# Designing a minibinder against a PqqD family protein

The target is a PqqD family protein from Rhodothermales, or possibly one domain of it.

Target sequence: MPTTLPPDTPLRRSDRAMHADVNGTAVMLDVEGGQYYGLNEVGTHIWGLLDAPATPAEIAADLPRHFAVEPAEAEAATWAFLADLLDRGMIEPA

The binder is an 83-residue minibinder.

Starting design: EDPIKEFFELIINSKGPKPFIAKYMLEIKEEENELEVIITQFVNGKEKKKIYYYPKDENAEEIKKKLKKKAEEKFLKLIKKLQ

The target's site spans strands (including V27 and Q35 through L39), a loop carrying N40, and helices (including V42, I46, F81 and R88). All structures and outcomes here are model predictions, and none has been measured. Each variant edits the incumbent, the best binder so far, and is compared with it.

## Variant 1

Q: What does I21V/K68Q do?

A: It is predicted to weaken binding. Binder I21, on the first strand, packs against target Y37 and L39, while helical K68 only grazes target Y36. The variant cannot be placed reliably, but the shorter valine may leave a hydrophobic gap.

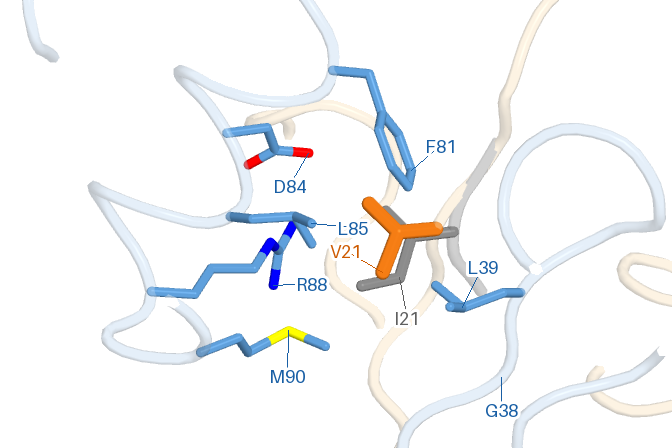
I21V near target L39, F81 and L85, with the old side chain gray, the new one orange and target residues blue. Only one of the repeated predictions is pictured each time, with dashes for its possible hydrogen bonds; the discussion ignores those that don't recur across predictions.

## Variant 2

Q: How does K23Q/Y24F fare?

A: Predicted binding is essentially unchanged, so the incumbent stays. Binder Q23 keeps the hydrogen bond to target Q35 and adds one to R88, whose positive charge sat near the lysine's. Binder F24 pairs with and packs against target Y36 as tyrosine did, suggesting the hydroxyl is dispensable.

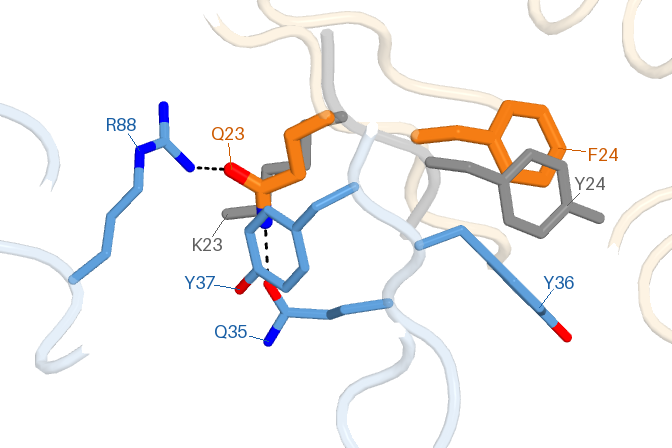
K23Q/Y24F with target Q35, Y36, Y37 and R88.

## Variant 3

Q: What comes of I11E/Y24W?

A: The modelled interaction gets weaker, with no trustworthy arrangement to inspect. On the binder's first helix, I11 rests against target T25 and G38, where a charge could be costly to bury. Tryptophan might also crowd target Y36.

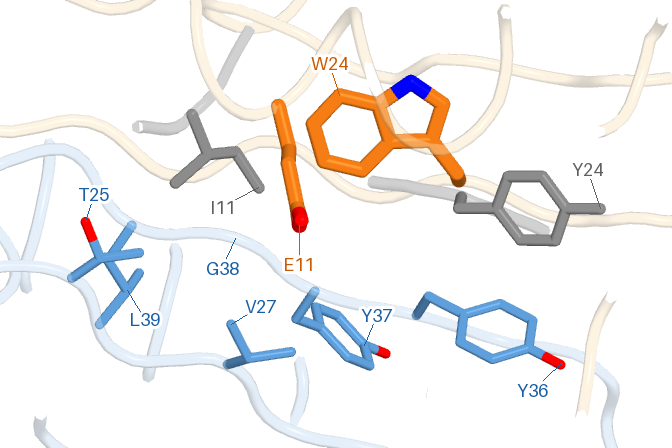
I11E/Y24W with target T25, Y36 and G38.

## Variant 4

Q: What happens with F8L/L26E?

A: This pair is predicted to strengthen binding and becomes the incumbent. The contacts do not explain why. Binder L8 only brushes target V27, which phenylalanine packed against; E26 loses the backbone hydrogen bond to target G34; and binder F7 loosens from target Y37.

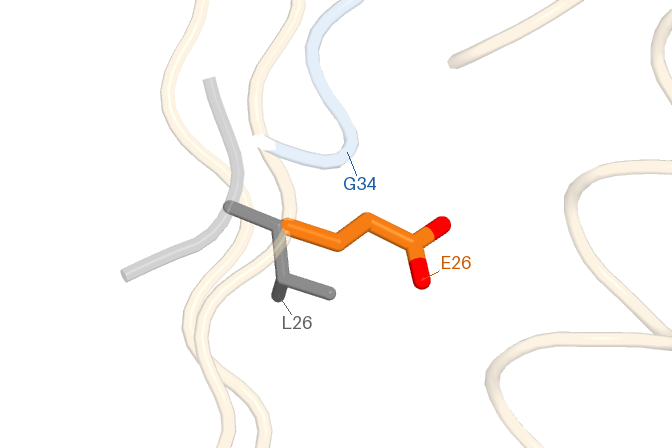
L26E beside target G34.

## Variant 5

Q: Where does A22E/E72Q lead?

A: It is expected to be a much weaker binder, and its placement is uncertain. Binder A22 pairs backbones with target G38, and a carboxylate may be poorly solvated there. Binder E72, on the second helix, had little contact with target Y36 to lose.

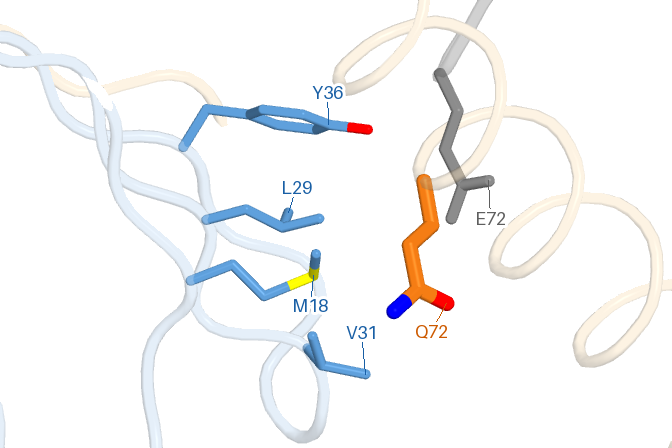
E72Q with target M18, L29, V31 and Y36.

## Variant 6

Q: What about E72A/F75A?

A: Predicted binding weakens, and no reliable complex emerges. Binder F75 covers target V27 and Y36 from the second helix. Losing that ring plausibly matters more than trimming the peripheral E72.

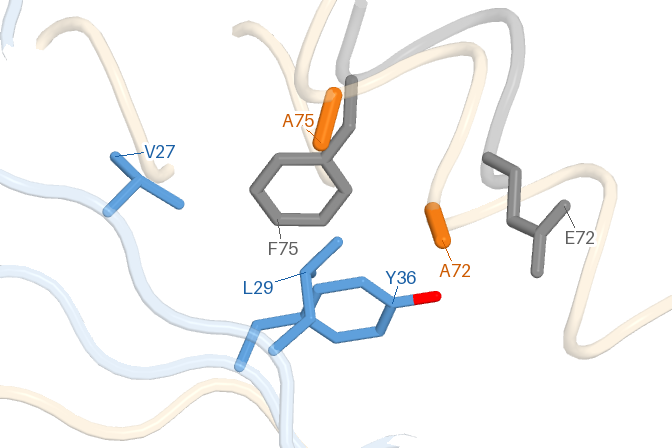
E72A/F75A with target V27, L29 and Y36.

## Variant 7

Q: What is the effect of K23M/Y24K?

A: The modelled interaction weakens. The geometry is unresolved, but methionine cannot reproduce binder K23's hydrogen bond to target Q35, and lysine removes the aromatic ring that lay against target Y36.

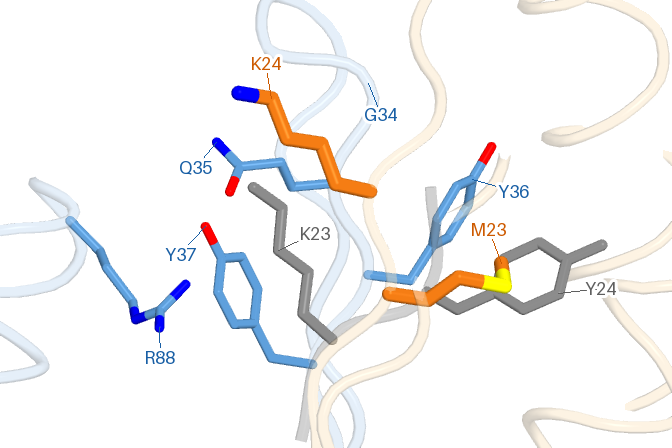
K23M/Y24K with target Q35, Y36 and R88.

## Variant 8

Q: How does A22W/Y24F compare?

A: A weaker binder is expected, with no dependable docking. Y24F was tolerated in variant 2, so suspicion falls on the tryptophan, which may disturb the binder's backbone pairing with target G38.

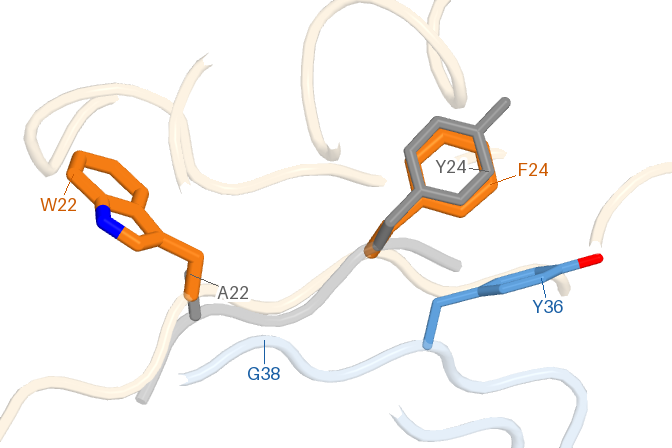
A22W/Y24F with target Y36 and G38.

## Variant 9

Q: What follows from L8F/M25Q?

A: It is predicted to weaken binding. The restored binder F8 packs against target V27 and Y36 through G38, and Q25 touches target Q35 as methionine did. However, binder K23 loses its hydrogen bond to Q35, and I11 leaves target T25. The ring may gain contacts by shifting its neighbours.

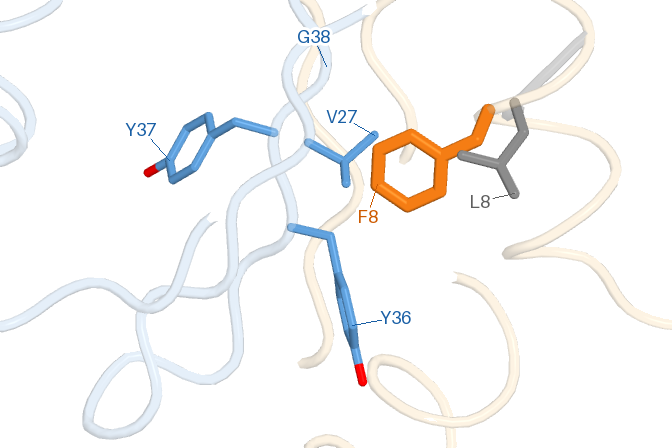
L8F with target V27, Y36, Y37 and G38.

## Variant 10

Q: What does F20E/A22F change?

A: The modelled interaction holds about level, and the incumbent stays. Binder E20, in the loop before the strand, keeps the backbone bonds to target N40. F22 still pairs with target G38 and now packs on it too, so a large side chain can fit here.

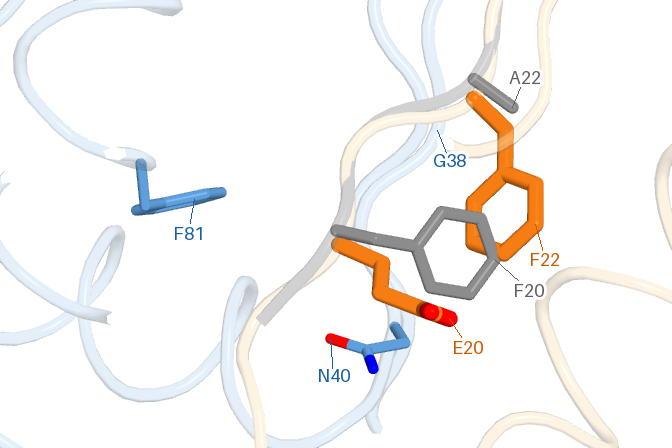
F20E/A22F with target G38, N40 and F81.

## Variant 11

Q: How does F7W/A71V turn out?

A: The modelled interaction gets stronger, making this the incumbent. Binder W7 packs across target Y36, Y37 and G38, which phenylalanine merely skimmed. From the second helix, V71 reaches target Y36 better than alanine did. Both edits plausibly fill loose space, while binder I21 gains target D84 and L85.

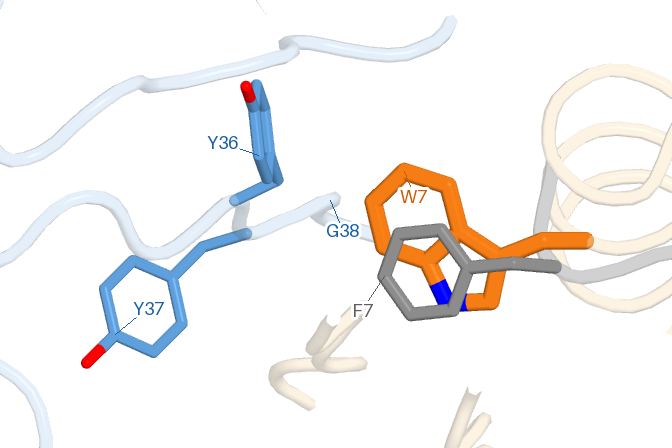
F7W with target Y36, Y37 and G38.

## Variant 12

Q: What results from A22E/K23Y?

A: Predicted binding falls sharply, leaving no credible complex. Glutamate again sits at the binder's pairing with target G38, as in variant 5, which makes it the likelier cause. Tyrosine may also disrupt binder K23's former link to target Q35.

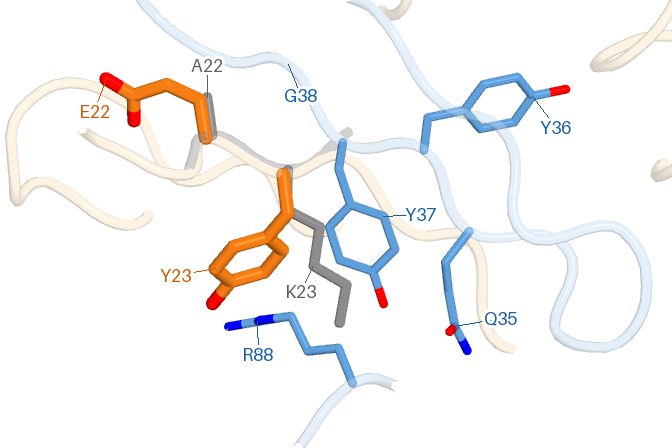
A22E/K23Y with target Q35, G38 and R88.

## Variant 13

Q: What happens with K23Q/L82Y?

A: It is expected to be a much stronger binder and takes over as incumbent. Binder Q23 hydrogen-bonds to target Q35 and R88. At the end of the second helix, Y82 keeps leucine's packing on target D21 and V22 and adds a hydrogen bond to N23. Binder L76 also gains target L29, and Q83 bonds to target H19's backbone. K23Q brought no gain in variant 2, which hints at the tyrosine without isolating it.

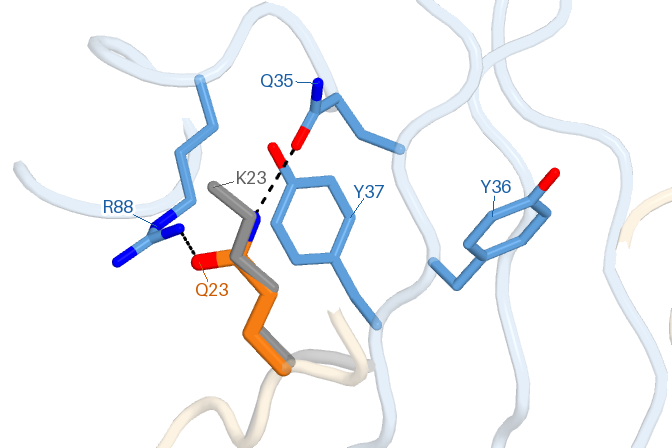
K23Q with target Q35, Y37 and R88.

## Variant 14

Q: How does F20V/A22I fare?

A: The modelled interaction gets far weaker, although the backbone bonds to target N40 and G38 survive. Binder I11, L76 and I79 lose target N40, L29 and M18, respectively. Both new side chains branch near the backbone and may nudge the helices out of place.

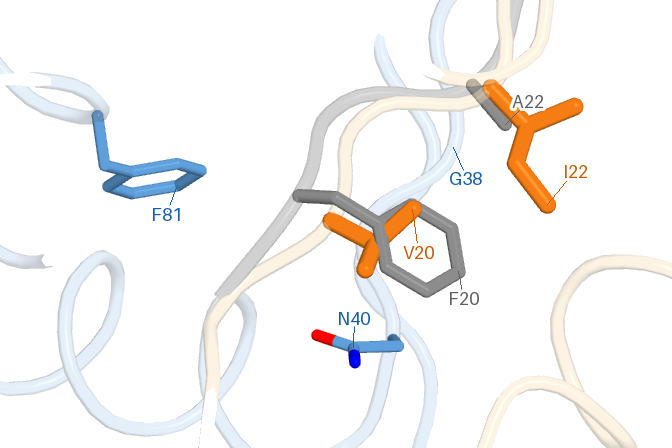
F20V/A22I with target G38, N40 and F81.

## Variant 15

Q: What does Q23I/L76A do?

A: It is predicted to weaken binding greatly. Binder I23 packs against target Y37 and R88 but lacks glutamine's hydrogen bonds. A76 no longer reaches target M18 and L29, and binder Y82 and Q83 lose their hydrogen bonds too. Both strand and helix seem to lose their grip.

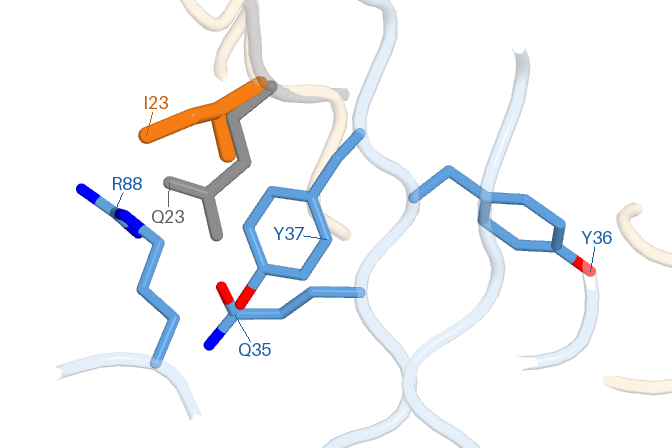
Q23I with target Q35, Y37 and R88.

## Variant 16

Q: What comes of Q23D/E72W?

A: A far weaker binder is expected. Binder D23 forms a salt bridge with target R88 but gives up Q35. W72, replacing a barely engaged glutamate, lands on target M18, L29 and V31, while binder L76 loses M18 and L29. The tryptophan may simply displace existing packing.

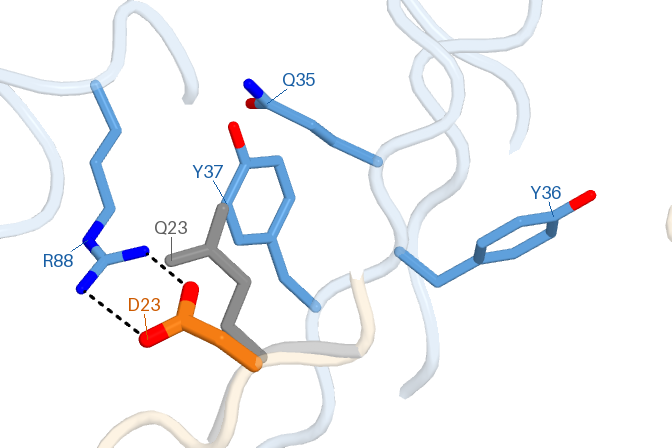
Q23D with target Q35, Y37 and R88.

## Variant 17

Q: Where does P19F/E72F lead?

A: Predicted binding drops steeply, and the binder's position becomes uncertain. Its loop residue P19 nestles among target V42, I46, A77 and F81. Phenylalanine may overfill that pocket and relax the loop, while F72 could crowd the second helix's contacts.

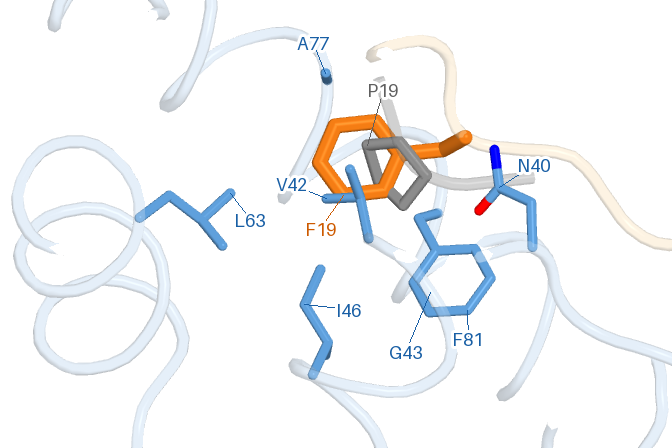
P19F with target V42, I46, A77 and F81.

## Variant 18

Q: What is the effect of I21P/L76K?

A: The modelled interaction weakens severely, with no reliable structure. Binder I21 packs among target Y37, L39, F81 and L85, and proline is both shorter and poorly suited to a strand. Lysine brings a charge to where binder L76 met the hydrophobic target M18 and L29.

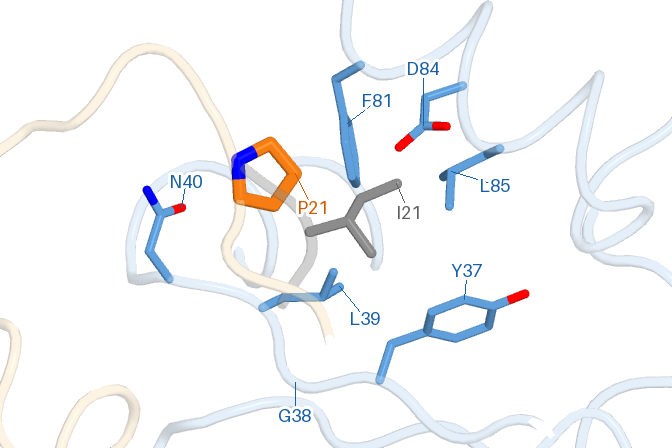
I21P with target Y37, L39, F81 and L85.

## What this target wants

The best design is variant 13, which accumulates F7W/F8L/K23Q/L26E/A71V/L82Y. It is confidently modelled and predicted to bind much more strongly than the starting design.

Final design: EDPIKEWLELIINSKGPKPFIAQYMEEIKEEENELEVIITQFVNGKEKKKIYYYPKDENAEEIKKKLKKKVEEKFLKLIKKYQ

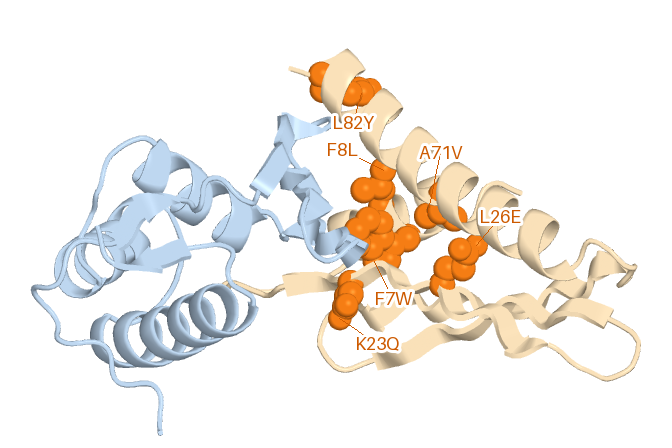
The final complex, with the target pale blue, the binder pale orange and the changed side chains as orange spheres.

The predictions favor a binder that pairs backbones with target N40, G38 and Y36 through positions 20, 22 and 24. Alongside, they favor compact P19 in the helical pocket, hydrophobic I21 against target L39 and F81, an aromatic at 24, and a neutral Q23 bridging target Q35 and R88.

On the helices, they favor binder W7 and I11 near target G38, V71 and F75 against target Y36, and L76 against target M18 and L29. Binder Y82 supplies both packing and a hydrogen bond at target N23.

Edits came in pairs, so individual blame is inferred. Still, the predictions argue against glutamate at binder 11 or 22, branched residues at 20 and 22 together, bulky aromatics at 19 or 72, and giving up the hydrophobic side chains at 21, 75 or 76.